Designing a minibinder for an Amycolatopsis anti-sigma factor antagonist

Target, the anti-sigma factor antagonist from Amycolatopsis: MLERRGESGPRLRVRTGRPVPAVVVVHVDGEIDAMTSPELEAVVREAAAALPEVLVLDVHDVRFCGASGVGVLLRARDLVAAAGGTLRLAGAPAAVRRPLEVLGLAGEFETCTRAVVTLPAPRRPVEYDVWDAGFR

Starting binder: MEDDEDFIATAVRLLIELLEKGKISSEEISKIIKNIFKYAKDFEDVKEFLEKLKEIAKSEDEEEKEKKIKEFLDNFDLPDILFKLYEKEEEEQ

Folding the sequences together gives this model.
């Protein structure tokens, strides 16, 4: 689908995938602000309820992350940890890194590159590309 | 100097927005405050604001803490740094 209107389509698009049983990937595209944060938080809460060992938030397509977005990231981390898993941020752009750095929270998140997701030991690393060929 | 003021104002604004819109833990509030203190050594109104907020965040009752934080933000005079960024951009010429 192409969004060519002045508003440029949806401000936030969130997609969930489960490449292997131990890993849930949530891909976030767009702007995370007070208006869109509830949708993202609901998706993350549902993903964490599936009890993954790793929940990957793929944020490489995030163009803006305000205070509401930082709040969602912190709560997501805590929620996944309470469920026994680990949250990882994949592909964090400046739009995500800058608010975390300004708040002194950059070190509070485990990170990974978009192309690689590593399962906790003793499992073999799992490589996952969140961009499905069918969506180009 | 001016970069420090911009950084501090941005950090304080984001903290206030987090407190208003997000449910963040006392541990996270303390970490953010500690981080801002590193830049704010010469900004007494910022330090006063953060010290008061830090005291409120120590409350063990999460519901009471949320109420006190909201009351504090509604009634406390915001640090001047938040207004100086706005005025500085107007006076740059």
């Amino acid at each position: 689908m192409l969004e060519r209107r002045g508003e440029s389509g949806p401000r936030l698009r969130v997609r969930t995938g489960r490449p292997v049983p131990a890993v849930v990937v949530v891909h976030v595209d767009g702007e995370i602000d007070a208006m869109t944060s509830p949708e993202l938080e609901a998706v993350v809460r549902e993903a964490a309820a599936a009890l993954p060992e790793v929940l990957v938030l793929d944020v490489h397509d995030v163009r803006f992350c305000g205070a509401s977005g930082v709040g969602v990231l912190l709560r997501a981390r805590d929620l996944v940890a309470a469920a026994g898993g680990t949250l990882r941020l994949a592909g964090a752009p400046a739009a995500v890194r800058r608010p975390l750095e300004v708040l002194g929270l950059a070190g509070e998140f485990e990170t990974c590159t978009r192309a690689v997701v590593t399962l906790p030991a003793p499992r073999r690393p799992v490589e996952y590309d969140v961009w499905d060929a069918g969506f180009r | 100097m001016e970069d420090d003021e911009d950084f501090i104002a941005t950090a304080v604004r984001l903290l206030i927005e987090l407190l208003e819109k997000g449910k963040i833990s006392s541990e996270e509030i303390s970490k953010i405050i500690k981080n801002i203190f590193k830049y704010a050594k010469d900004f007494e109104d910022v330090k006063e604001f953060l010290e008061k907020l830090k005291e409120i965040a120590k409350s063990e009752d999460e519901e009471e803490k949320e109420k006190k934080i909201k009351e504090f933000l509604d009634n406390f005079d915001l640090p001047d740094i938040l207004f100086k960024l706005y005025e500085k951009e107007e006076e740059e010429q």

All structures and binding effects described here came from computation, and none was measured.

Design 1. Two swaps in the starting binder, L18M and E28Q, were together predicted to impair binding. L18, in the first helix, had rested against target A67 and V70. E28, in the second, had lain on target L74, close to the like charge of D78. Glutamine removes that charge and methionine is more flexible than leucine, but the variant could not be placed reliably on the target, so neither effect could be traced. The start remained the current lead.

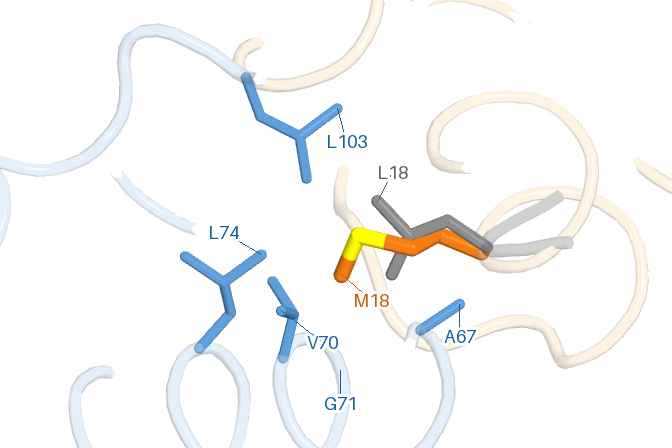
L18M near target A67, V70 and L74, with the variant laid onto the earlier pose, the old side chain gray, the new one orange and target residues blue. Only one of the repeated predictions is pictured each time, with dashes for its possible hydrogen bonds; the text counts only contacts that most of the models share.

Design 2. The single swap I32V scored below the current lead and was dropped. In the binder's second helix, I32 had nestled against target L103 and L105. Valine is one carbon shorter and may have filled that space less well in this version of the binder, although its pose was too uncertain to tell.

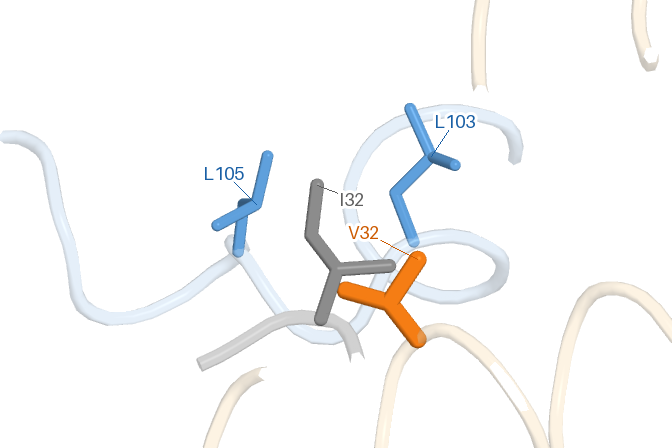
I32V beside target L103 and L105.

Design 3. With A11R in the first helix, the binder was predicted to bind worse. The alanine had only grazed target V102 and L103. No dependable pose emerged for the variant, but a long, charged arginine plausibly suited this nonpolar spot poorly. The swap was not kept.

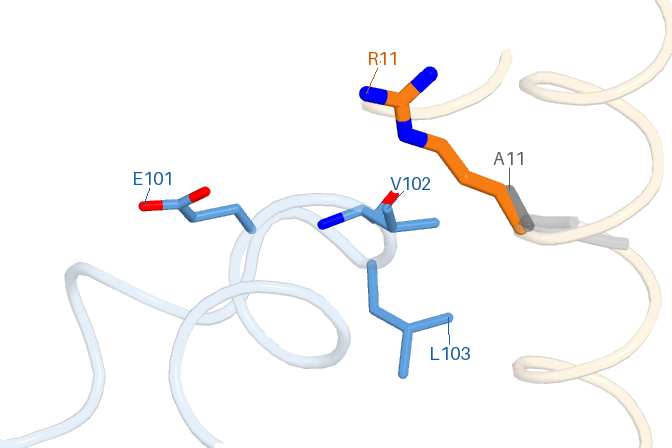
A11R near target E101, V102 and L103, with the variant laid onto the earlier pose.

Design 4. K23L, in the loop between the first two helices, outperformed the current lead in silico by a wide margin and replaced it. The lysine had brushed target R75, another positive residue. Leucine lightly touched target A67, S68 and G71 as well as R75. Such faint contacts hardly explained so large a gain, though a nonpolar side chain may have been a better match for the exposed surface around those small residues.

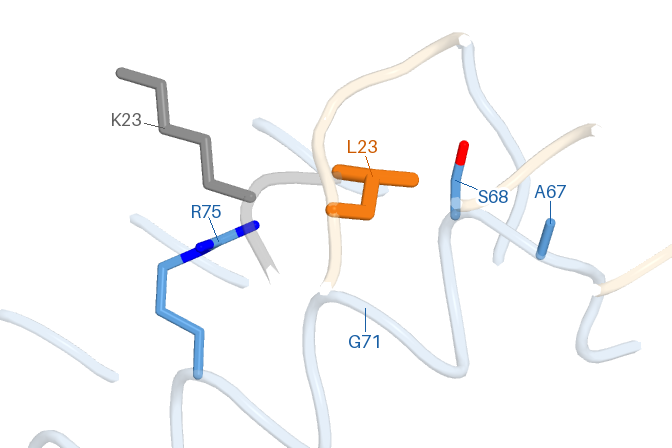
K23L with target A67, S68, G71 and R75.

Design 5. The pair L14H and E28K scored far below the current lead and was discarded. Binder L14 had sat among target A67, P99 and L103, while E28 now formed a salt bridge with target R77 besides touching L74. Histidine would bring polar atoms into a hydrophobic patch, and lysine would reverse the charge facing R77. Either could have been costly, and the variant had no trustworthy pose to inspect.

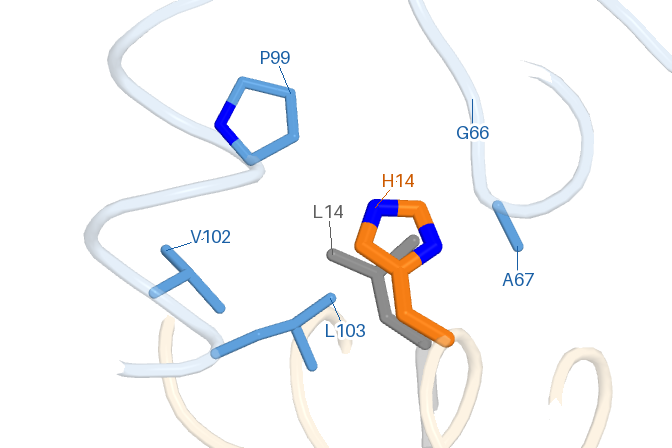
L14H among target A67, P99, V102 and L103.

Design 6. Combining L18F with E28L was predicted to impair binding severely. Binder F18 kept its contacts with target A67 and V70 and also reached L103. L28 still lay against target L74, but gave up the salt bridge with R77 along with the repulsion from D78. The ring may have crowded its site, or the polar interaction may have been missed; an added contact did not guarantee a better fit. Neither swap was retained.

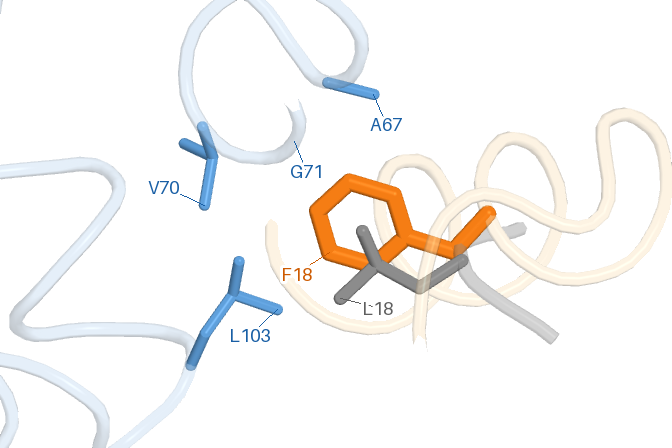
L18F with target A67, V70, G71 and L103.

Design 7. L23D underperformed badly in silico, so leucine stayed. The binder's aspartate formed a salt bridge with target R75 but lost the light contacts with A67, S68 and G71. Since both lysine and aspartate fared far worse than leucine, this position seemed to favor nonpolar character over either charge. An exposed salt bridge often barely repays the cost of stripping water from its partners.

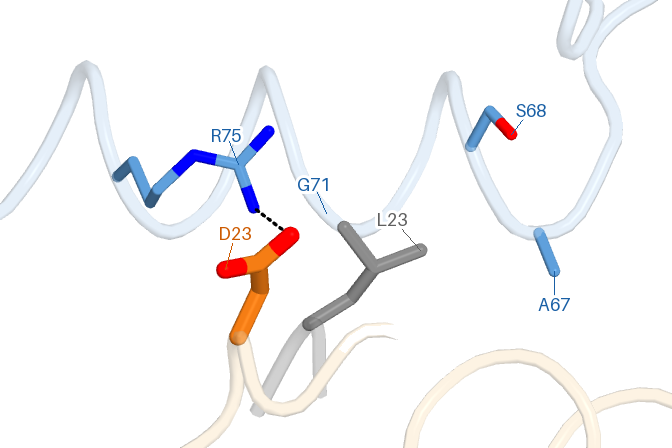
L23D with target A67, S68, G71 and R75.

Design 8. E2M and E28Y together were predicted to improve binding, and this design became the current lead. Near the binder's N-terminus, E2 had made no lasting contact, whereas M2 leaned on target R98. Y28 spread across target L74, D78 and E108 and hydrogen-bonded to R77 and D78, replacing glutamate's mix of attraction and repulsion. Tyrosine offers a broad ring and an uncharged hydroxyl, which probably suited this border between hydrophobic and charged surface, although the two swaps could not be credited separately. The backbone of binder L23 also gained a hydrogen bond to target R75, while binder K21 lost one to S68.

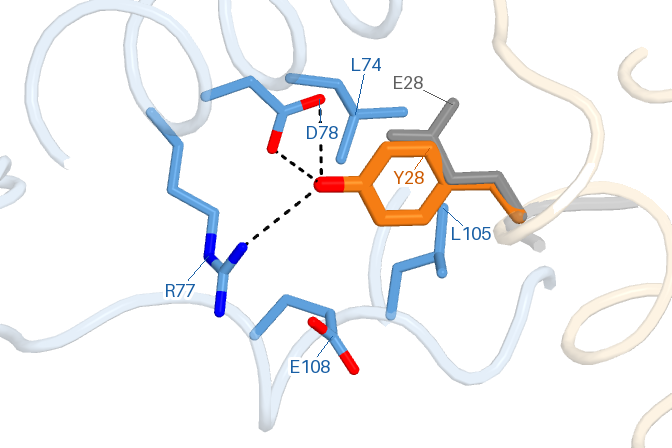
E28Y with target L74, R77, D78, L105 and E108.

Design 9. A11R, made this time in the current lead, was predicted to bind far worse and was rejected. Binder A11 had by now settled against target V102. Arginine kept that contact and hydrogen-bonded to the V102 backbone, but binder F7 lost its hold on the same residue. Together with design 3, this suggested that a large side chain here disturbed the fit of the first helix.

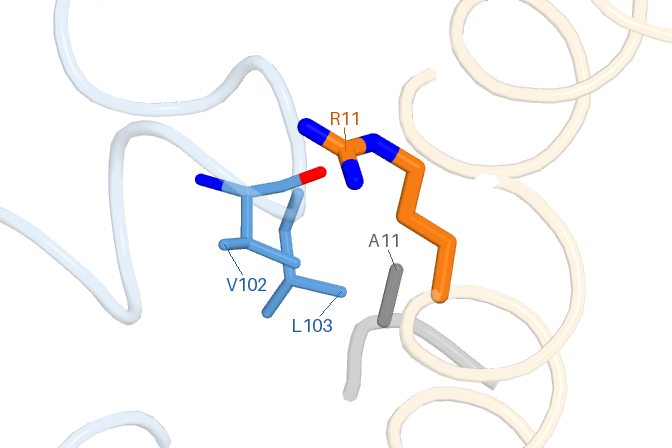
A11R beside target V102 and L103.

Design 10. The swaps L15I and Y28A scored far below the current lead and were set aside. L15, in the binder's first helix, had only skimmed target L103, whereas Y28 had made extensive contacts and hydrogen bonds. Alanine could supply little of that, making it a natural suspect, but the β-branched isoleucine might also have unsettled its helix. The modelled complex was too uncertain to decide.

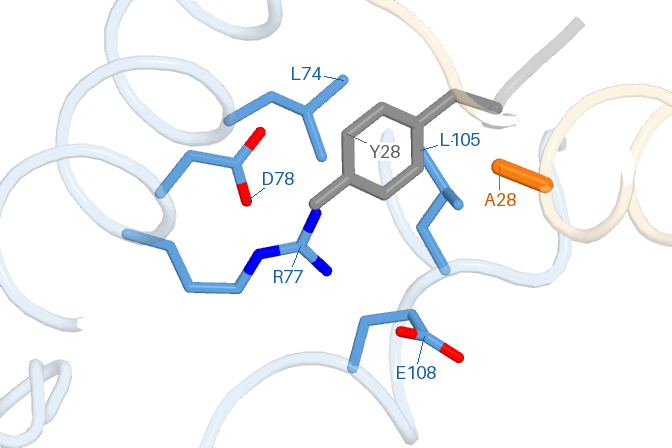
Y28A with target L74, R77, D78, L105 and E108.

Design 11. With E27R and I32V, both in the second helix, the binder was predicted to bind better and took over as the current lead. E27 had lacked a stable partner; R27 formed a salt bridge with target D78, despite lying near the positive R77. V32 preserved the contacts with target L103 and L105. Binder I24 gained contact with target L74, and Y28 and K31 both reached L105, hinting that the helix had seated more closely. I32V alone had scored below the start, so it was either offset by the arginine or better suited to its new surroundings.

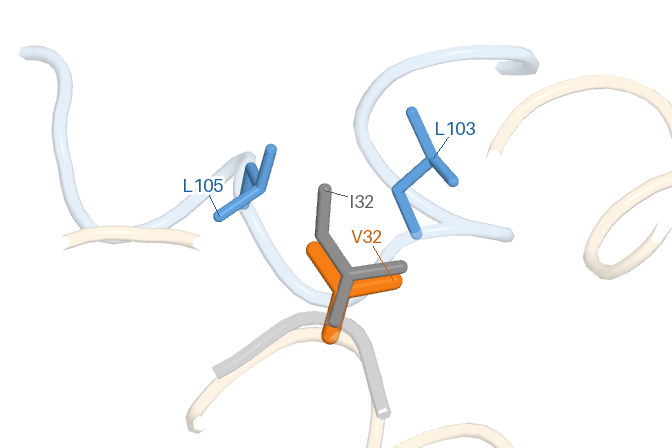
I32V beside target L103 and L105.

Design 12. N35Y with F72Y left predicted binding about the same, and neither was adopted. At binder position 35, in the second helix, tyrosine traded asparagine's hydrogen bond to the target V102 backbone for one to the E101 backbone, while touching V102, L103 and G104. Position 72, in the fourth helix, made no consistent target contact either way. Binder M2 picked up target V102 and L18 lost L103, so the gains and losses may have cancelled.

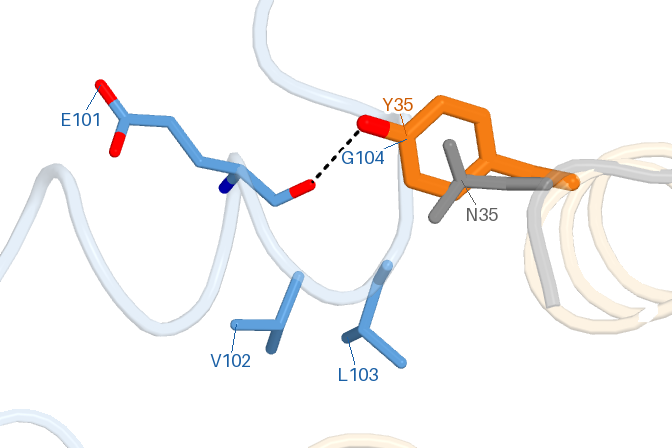
N35Y with target E101, V102, L103 and G104.

Design 13. Two neighboring loop swaps, I24V and S25Y, underperformed in silico and were not carried forward. Binder I24 had pressed against target L74, which the shorter valine scarcely reached. S25 had just brushed target D78, and the much larger tyrosine made only glancing contact with R75 and D78. The pair appeared to surrender a hydrophobic contact for little in return.

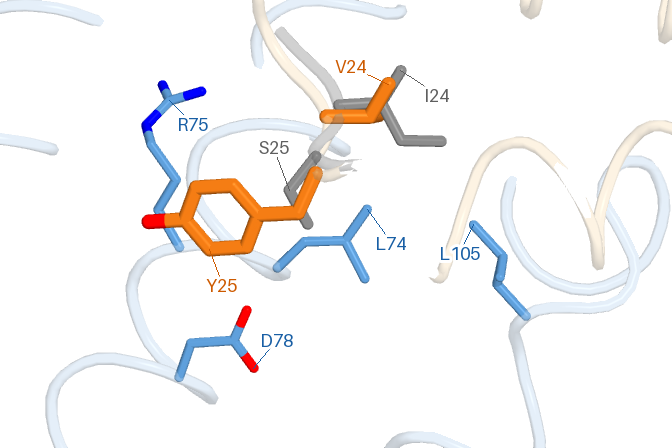
I24V and S25Y near target L74, R75, D78 and L105.

Design 14. I24E plus K31P was predicted to impair binding greatly, leaving the current lead in place. Binder I24 had covered target L74, and K31 had lain along L105 and E108, forming a salt bridge with the latter. No convincing pose was found. Glutamate would put a charge against a leucine, and proline would remove the salt bridge and probably distort the second helix, so either could have been responsible.

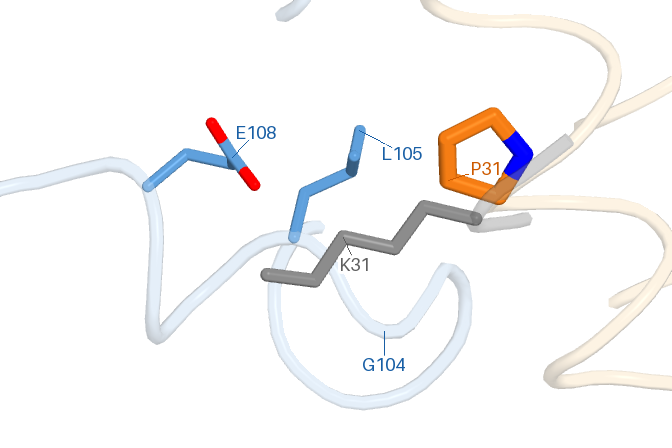
K31P near target G104, L105 and E108.

Design 15. T10E, in the first helix, scored level with the current lead and was not taken up. Like threonine, the glutamate touched target V102, and it added contact and a salt bridge with R98. Binder Y28 also regained a hydrogen bond to target R77. These additions brought no clear predicted benefit, perhaps because water competes well for exposed polar groups.

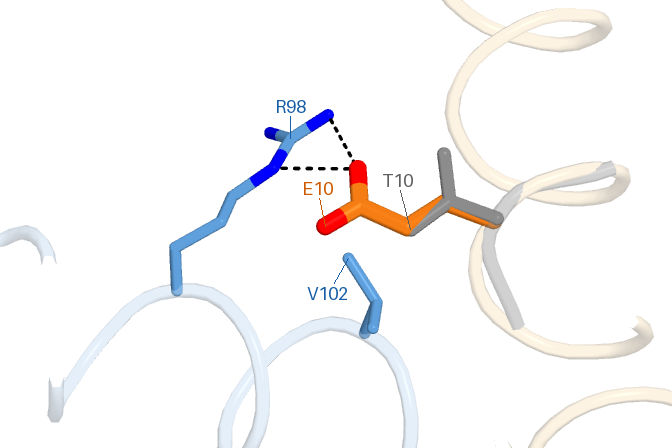
T10E with target R98 and V102.

Design 16. The binder carrying A11W and R27K was predicted to bind much worse, and both swaps were dropped. W11 extended beyond target V102 to R98 and P99, and K27 kept the salt bridge with D78 and the proximity to R77. Binder K31, however, no longer lay snugly against target L105 and E108. A bulky residue at position 11 may have shifted the binder, in keeping with both arginine designs, though a contribution from K27 could not be excluded.

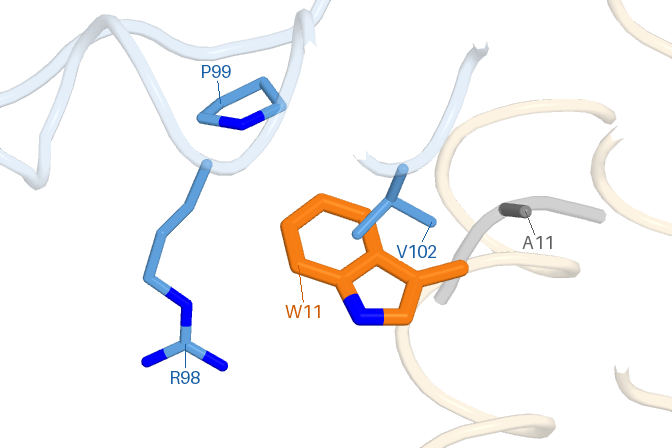
A11W with target R98, P99 and V102.

The best binder overall was design 11, carrying E2M, K23L, E27R, E28Y and I32V. It scored far above the start and had a confidently predicted interface.

Final binder: MMDDEDFIATAVRLLIELLEKGLISSRYISKVIKNIFKYAKDFEDVKEFLEKLKEIAKSEDEEEKEKKIKEFLDNFDLPDILFKLYEKEEEEQ

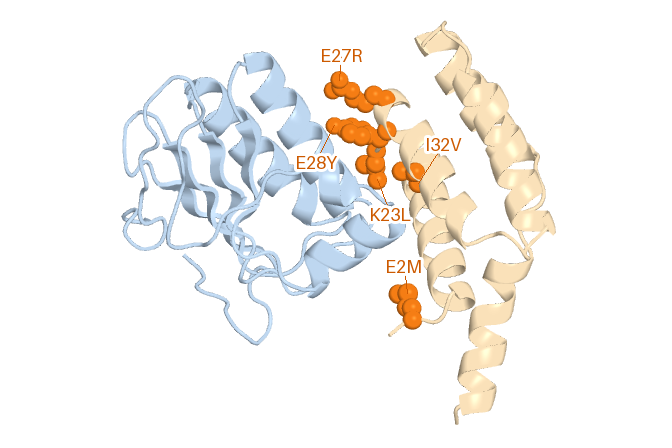
The whole final complex, with the target pale blue, the binder pale orange and side chains that differ from the start as orange spheres.

The predictions favored a binder that covered the target's hydrophobic surface closely. In the first helix, F7, T10 and a small A11 met target V102, while nonpolar L14 and L18 shared A67, V70, P99 and L103, with E17 also against A67. In the loop, they favored leucine at 23, over target A67 and S68, and isoleucine at 24, against L74. K23L was the only swap to raise predicted binding on its own.

In the second helix, the favored design combined an aliphatic residue at 32, against target L103 and L105, with side chains offering both contact surface and a polar tip. Y28 spanned target L74, L105 and E108 and hydrogen-bonded to D78, R27 paired with D78, and K31 paired with E108. N35 bonded to the target backbone at V102, and tyrosine appeared tolerable there. The support for R27, Y28 and V32 came from paired swaps, and M2 was absent from the final design's main contacts.

The predictions argued against bulk at binder position 11 and either charge at 23. Less certainly, because these swaps came in pairs, they disfavored polar residues at 14 and 24, shortening 24 or 28, replacing L18, and proline at 31. A new salt bridge alone was no assurance of better predicted binding.